# Fitting a helical minibinder to a Caulobacter DUF3768 protein

The starting design is a 73-residue minibinder that lays its first and third helices against a DUF3768 domain-containing protein from Caulobacter.

Target sequence: MTTIDASPVRELNDRFRMEVDHTLGRWVITSALNAKGPLFVQRACRAVQTFTAFGPENDPFGEHDCATLTLDNEAIIWKIDTYLDAEMKYAADHPEDPKRSYRVMTVMLSSDY

Starting binder sequence: QDFSEIFREFLEEAKELIEEAGGDDAEAAREKLLYLYDRFLAQSGIDPDDEAGRREERIVRIIFGRLLKKLKQ

Computed backbone of the complex, before any changes:
Amino acid sequence: MTTIDASPVRELNDRFRMEVDHTLGRWVITSALNAKGPLFVQRACRAVQTFTAFGPENDPFGEHDCATLTLDNEAIIWKIDTYLDAEMKYAADHPEDPKRSYRVMTVMLSSDY
Amino acid sequence: QDFSEIFREFLEEAKELIEEAGGDDAEAAREKLLYLYDRFLAQSGIDPDDEAGRREERIVRIIFGRLLKKLKQ
């Protein structure tokens, strides 16, 4: 196996994003994105789950923790923030350990940012 | 000069700065990172009144926020 050493953080971020693994955290959809309607929200979340266009120009540390994409001419931004626990008060000290971190995926319109 | 090339150069400089930063020098490294970012913006020609410019600005701002996070440890 010649896979370059994957960051443990990237592996958890990918699992959380691609499988929507609720044991790692939760997803948040902004009110502006929700206002587009439930079908659009579903398609936006699906596009986030299937996103693969990471590279040095948008993911310089290889953590797969944020990106932008286009859906029906709307610019969608998604990001994963990693906290100490579900209270979301402090950043995680050990984001590489699923027992000591809690992830929040935020999916939003570019105008929210 | 090409936007992608300018941004790539900024990212390479920022990564080197972050990788070499020590705990006691974190504030100085942050100021250098802000300087690099301001220089990049000046070179970039990003136009916030244009749709493509607004998209590029938001992408750059997200990445810059992540760079700042890396300096905090």

Helix 1 runs along a target loop. The binder's L11 rests against the loop's E57, K15 hydrogen-bonds to the backbone of P60, and both K15 and I18 lean on the ring of F61.

Helix 3 reaches across the same loop and the neighboring strands. At its near end, the binder's R55 and R58 form hydrogen bonds with the target's T70 and the backbone of S110. In the middle, I59 meets the target's T68, I62 meets I77 and Y113, I63 meets N58, and L67 meets F61. The far end is positively charged: R66, K69 and K70 form salt bridges with an acidic patch made of the target's E63, D65 and D81.

All structures and outcomes here are computed, not measured, with each change in binding reflecting how a prediction model rates the interface. Each mutant carries a single replacement and is compared with the working design, the best one up to that point.

## The E57 loop and the near end of helix 3

The first mutant, L11->I, scores about level with the starting design. Where leucine lies against the target's E57, isoleucine lies against P60. Elsewhere, the binder's S4 gains a hydrogen bond to E57, F7 settles against that same residue, and I59 reaches the target's A67. Isoleucine has the size and greasiness of leucine but branches closer to the backbone, and here it seems to rearrange the contacts for no net gain. Leucine stays.

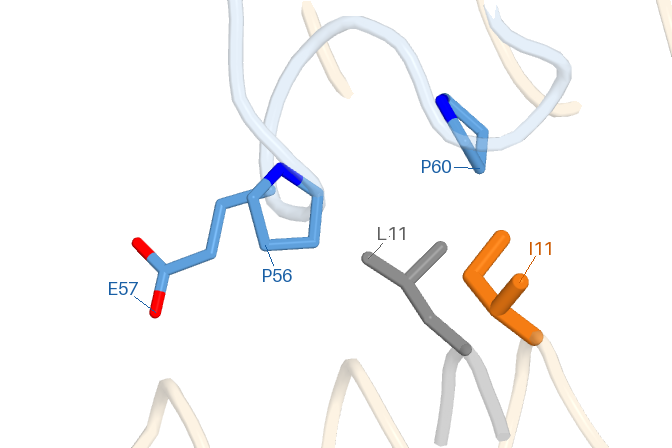
L11->I beside the target's P56, E57 and P60, with the old side chain in gray, the new one in orange and target residues in blue. Throughout, dashed lines are the polar contacts of just the one model drawn; the text counts only contacts that most of the models share.

On helix 3, the predicted effect of R55->F is negative. Arginine donates a hydrogen bond to the target's T70, which a phenyl ring cannot do. The model cannot place the new side chain reliably, so any reason is an inference, but this edge of the interface may prefer a long, flexible, polar residue.

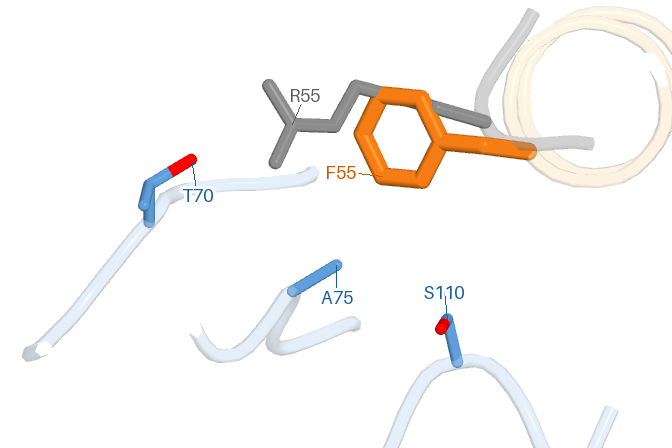
R55->F, laid onto the earlier design's pose, with the target's T70, A75 and S110.

S4->T, near the start of helix 1, makes no appreciable difference in silico. Serine only grazes the target's E57, and threonine does the same. The hydroxyl is retained and the added methyl group apparently finds little to do, so serine remains.

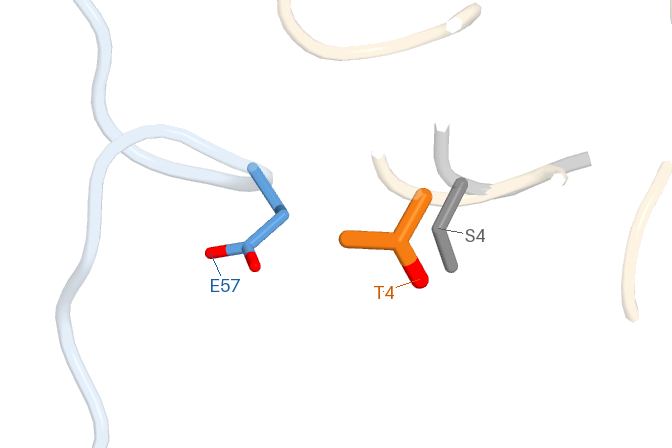
S4->T near the target's E57.

With L11->M, the mutant roughly ties the working design. Methionine keeps leucine's contact with the target's E57 and extends to P60. The binder's F7 also meets E57 and K70 gains a salt bridge to the target's D65, while I63 loses touch with N58. A flexible hydrophobic chain seems acceptable here, but the extra contacts bring no clear advantage and the replacement is not kept.

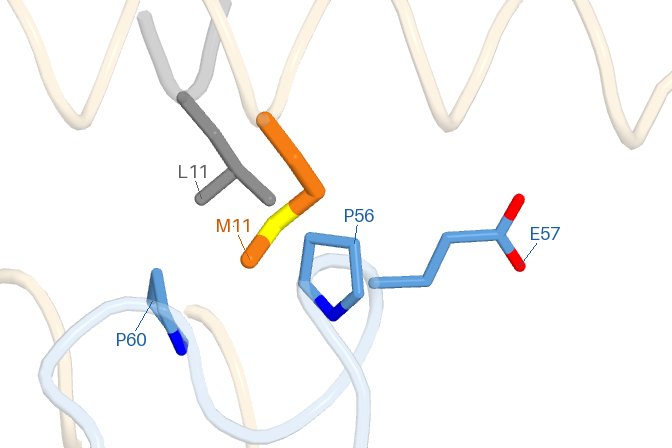
L11->M with the target's P56, E57 and P60.

## The strand surface and the loop around P60 and F61

I62->R underperforms in silico. The binder's isoleucine nestles against the target's I77 and Y113, whereas the arginine's position is uncertain. A likely explanation is that a long, charged side chain suits this largely nonpolar spot poorly, particularly with the target's positive K79 nearby.

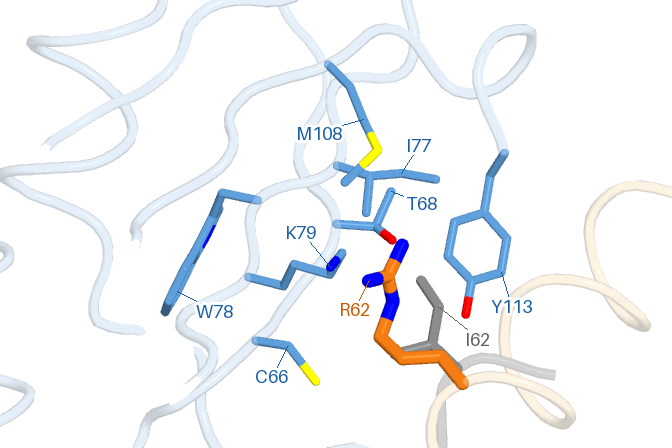
I62->R among target residues including C66, I77, K79 and Y113.

Back on helix 1, L11->K scores below the working design. Pairing a lysine with the target's E57 might look attractive, but the prediction gives it no dependable placement. Leucine's contact with that glutamate is a matter of close packing, and the position probably benefits more from a hydrophobic surface than from an opposite charge.

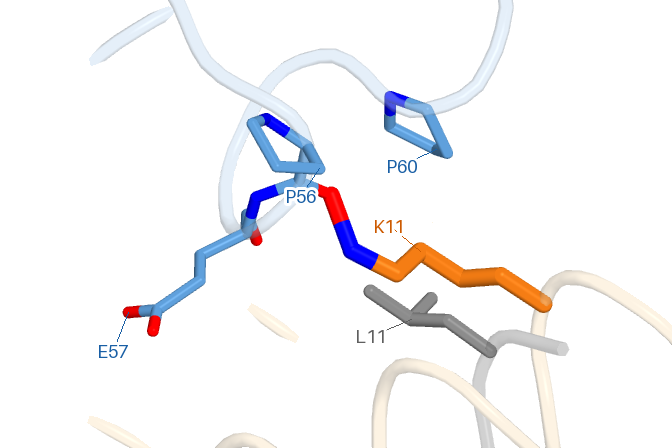
L11->K with the target's P56, E57 and P60.

For K15->Y, the predicted effect is negative. The binder's lysine does double duty, hydrogen-bonding to the backbone of the target's P60 while lying along F61. Tyrosine could in principle stack with F61, yet no well-defined arrangement emerges. Its rigid ring may be unable to reproduce the combination of a slender chain and a mobile hydrogen-bond donor.

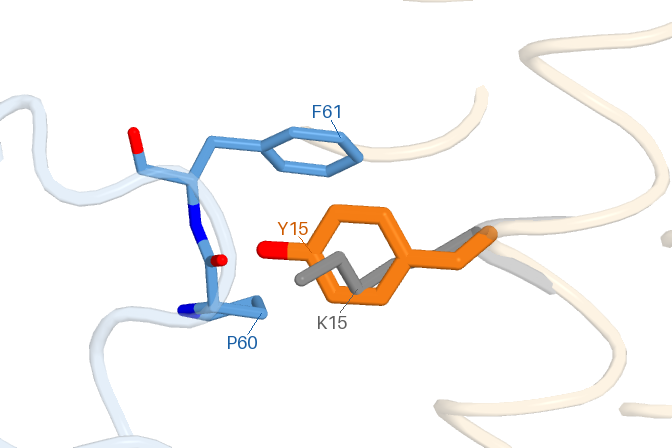
K15->Y, laid onto the earlier design's pose, beside the target's P60 and F61.

I63->H leaves the prediction essentially unchanged. Histidine sits against the target's N58 just as isoleucine does. Asparagine is itself polar, which may be why a polar ring serves as well as a hydrocarbon here. The working design keeps isoleucine.

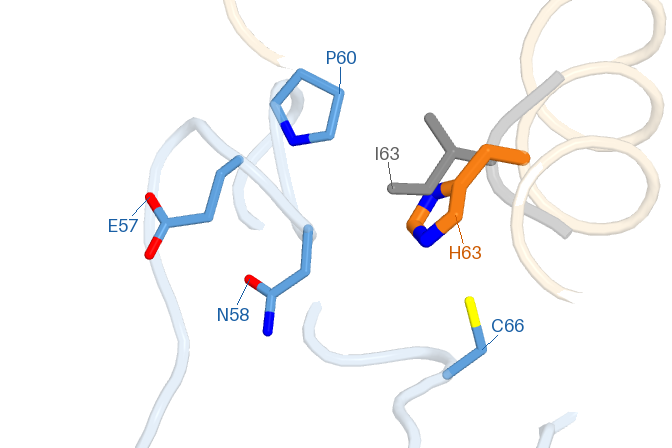
I63->H with the target's E57, N58, P60 and C66.

The same replacement on helix 1, I18->H, scores below the working design. Isoleucine offers a nonpolar surface to the target's F61, and the model does not settle on a position for histidine. A flat ring may be a poor substitute for a compact aliphatic side chain at this spot.

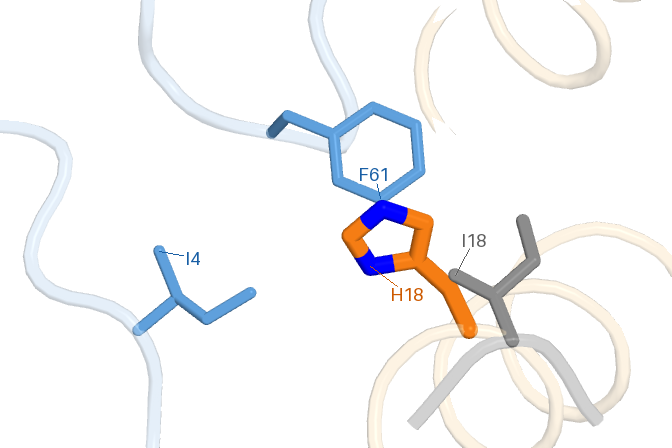
I18->H near the target's I4 and F61.

The mutant L11->Y underperforms in silico. Leucine's fit against the target's E57 gives way to an arrangement too uncertain to interpret. Since isoleucine and methionine are tolerated while lysine and tyrosine are not, position 11 appears to prefer a medium-sized hydrophobic residue with neither a charge nor a bulky ring.

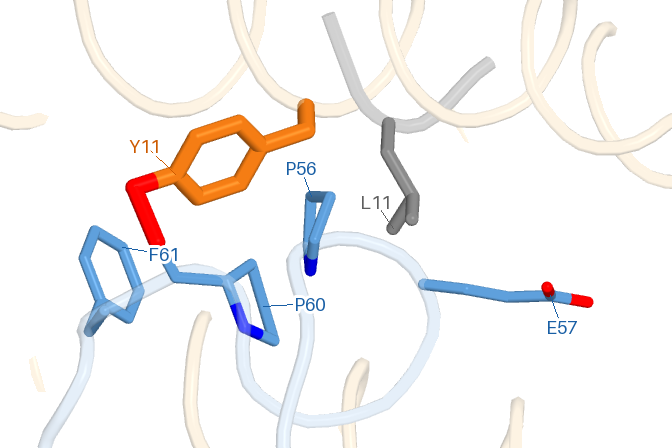
L11->Y with the target's P56, E57, P60 and F61.

## Where the loop meets the strands

On helix 3, I59->F outperforms the working design in silico. Isoleucine touches the target's T68, while phenylalanine keeps that contact and spreads to A67 and the loop residue N58. The binder's R55 also comes to rest against the target's S110, and R58 against Y113. The broad ring plausibly fills space between loop and strand that the smaller side chain leaves open. F59 joins the working design.

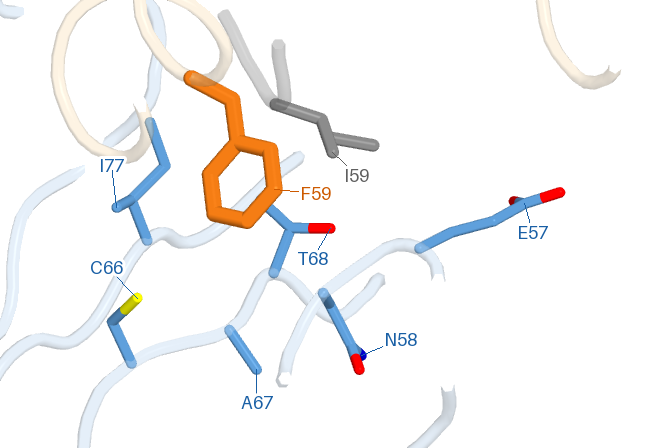
I59->F among target residues including N58, A67 and T68.

Tried again with F59 in place, L11->I scores above the working design. Both leucine and isoleucine contact the target's E57, so the visible differences lie elsewhere. The binder's F59 gains the target's C66 and I77, and I62 shifts from I77 toward K79. Meanwhile, the binder's I18 eases away from the target's F61, and R61 from Y113.

The local contacts do not explain the gain, though a small change in how the helices sit might. I11 is carried forward, and it shows that a replacement with no predicted benefit in one background can help in another.

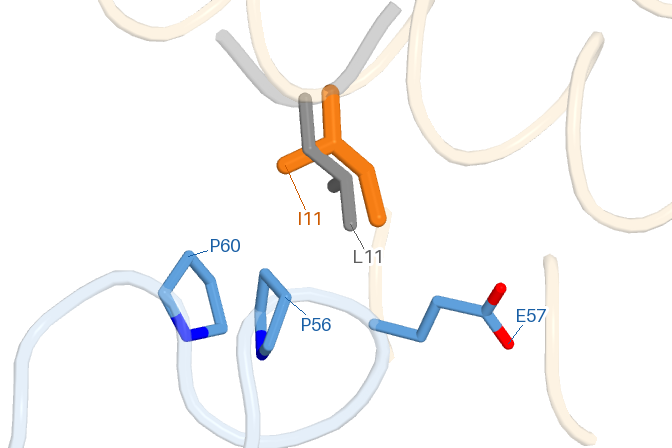
L11->I in the design carrying F59, with the target's P56, E57 and P60.

## Helix 1 along the loop

I18->F scores far below the working design. By now the binder's I18 only brushes the target's F61, so a larger side chain might seem a way to close the gap, but the phenylalanine cannot be located with any certainty. Both rings tried here fare worse than isoleucine, which suggests a problem of shape. They may crowd the loop or disturb the packing of the binder's own helices.

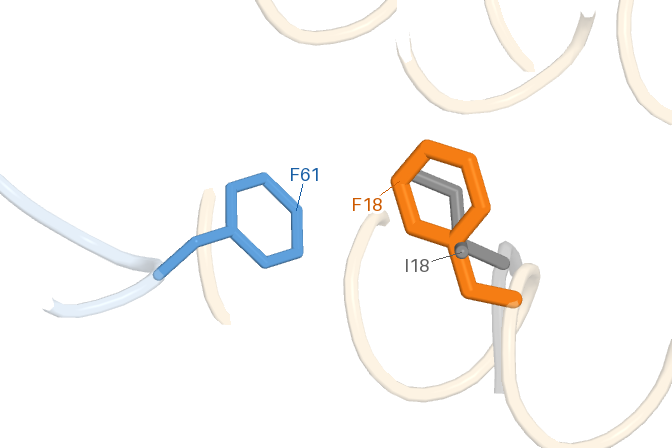
I18->F beside the target's F61.

The predicted effect of F7->R is positive. In the working design, phenylalanine rests against the target's E57, and arginine replaces that contact with a hydrogen bond to the E57 backbone. Next door, the binder's R8 gives up its salt bridge with E57 and lies against the target's P56. A long hydrogen-bond donor seems a better match than a greasy ring for this acidic stretch of loop. The working design takes on R7.

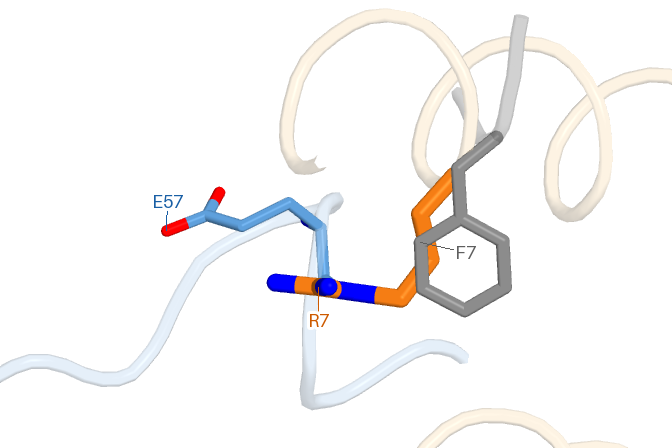
F7->R next to the target's E57.

## Helix 3 over the strands

I62->V outperforms the working design in silico. At this stage isoleucine contacts the target's C66 and K79, whereas valine keeps C66 and meets I77 and Y113. The binder's R55 and R61 gain hydrogen bonds to the backbones of the target's N73 and Y113, respectively, and R66 settles against C66. In exchange, close contacts lapse between the binder's R55, F59 and R66 and the target's S110, C66 and D65, in that order.

Valine is shorter by one carbon, which may let the helix seat more comfortably beside the large F59. Together with the arginine result, this points to a small nonpolar residue at position 62, and V62 is adopted.

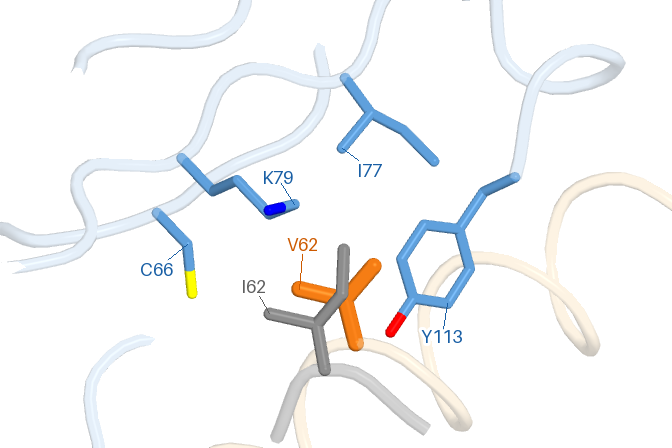
I62->V with the target's C66, I77, K79 and Y113.

With E56->Q in the binder, the predicted effect is strongly negative. Neither glutamate nor glutamine makes a lasting contact with the target. Other contacts do move: R7 trades its backbone hydrogen bond for a salt bridge with the target's E57, S4 loses E57, and R8 loses P56, while I18 regains F61 and F59 regains C66. These shifts do not readily account for so large a drop. The charge may help hold the binder's own structure in position, but that is conjecture, and glutamate stays.

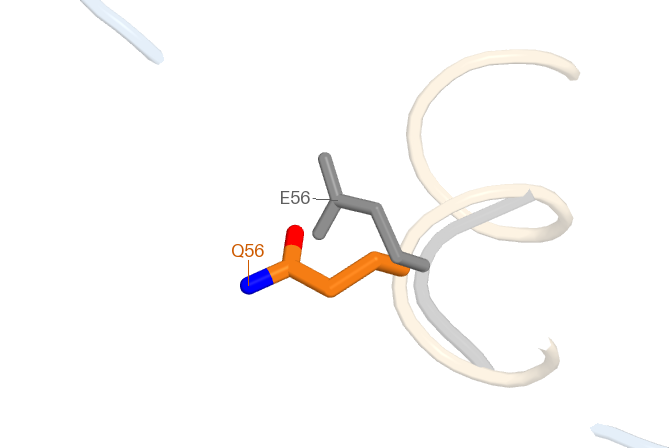
E56->Q on the binder, with no target residue close enough to be drawn.

## The tip of helix 1

S4->E scores on a par with the working design. Serine now touches the target's E57, and glutamate keeps the contact while bringing a like charge close to it. Any repulsion appears to cost little, perhaps because the end of the helix is open to solvent. Serine is retained.

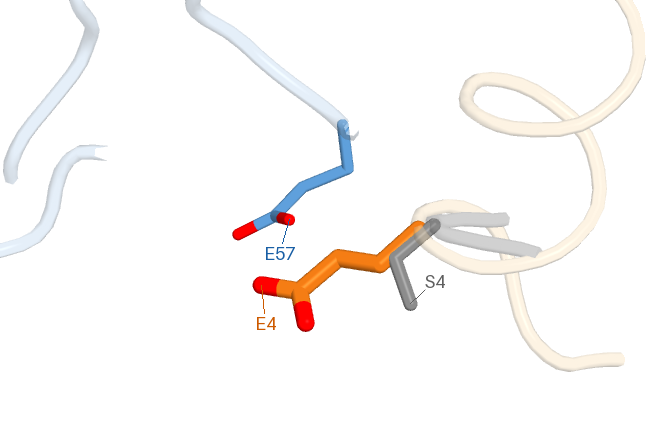
S4->E beside the target's E57.

## The assembled interface

The best design overall combines I59->F, L11->I, F7->R and I62->V. It scores far above the starting design, and its interface is predicted with confidence, though whether it really binds is unknown.

Final binder sequence: QDFSEIRREFIEEAKELIEEAGGDDAEAAREKLLYLYDRFLAQSGIDPDDEAGRREERFVRVIFGRLLKKLKQ

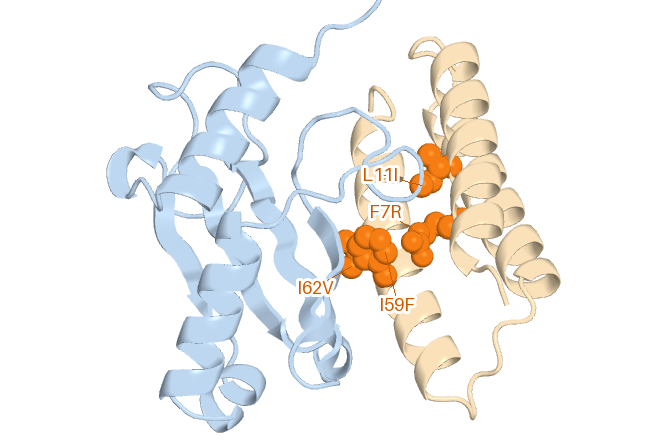
The whole final complex, with the target in pale blue, the binder in pale orange and the side chains that differ from the start as orange spheres.

Along helix 1, the predictions favor side chains that follow the target's loop from P56 to F61: arginine at binder position 7 to reach the E57 backbone, a medium-sized aliphatic residue at 11 against E57 and P60, and lysine at 15 for P60 and F61. Isoleucine is preferred at both 11 and 18, while position 4 tolerates serine, threonine or glutamate.

On helix 3, they favor a large ring beside a small aliphatic residue, with F59 covering the target's N58, A67 and T68, and V62 fitting against C66, I77 and Y113. The binder's R55, R58 and R61 supply hydrogen bonds to the target's backbone. Its L67 stays against the target's F61, and R66, K69 and K70 answer the acidic patch of E63, D65 and D81, although no mutant tests these positions.

The predictions argue against aromatic rings at binder positions 11, 15, 18 and 55, against a positive charge at 11 or 62, and against swapping the binder's E56 for glutamine, even though that residue has no steady contact with the target.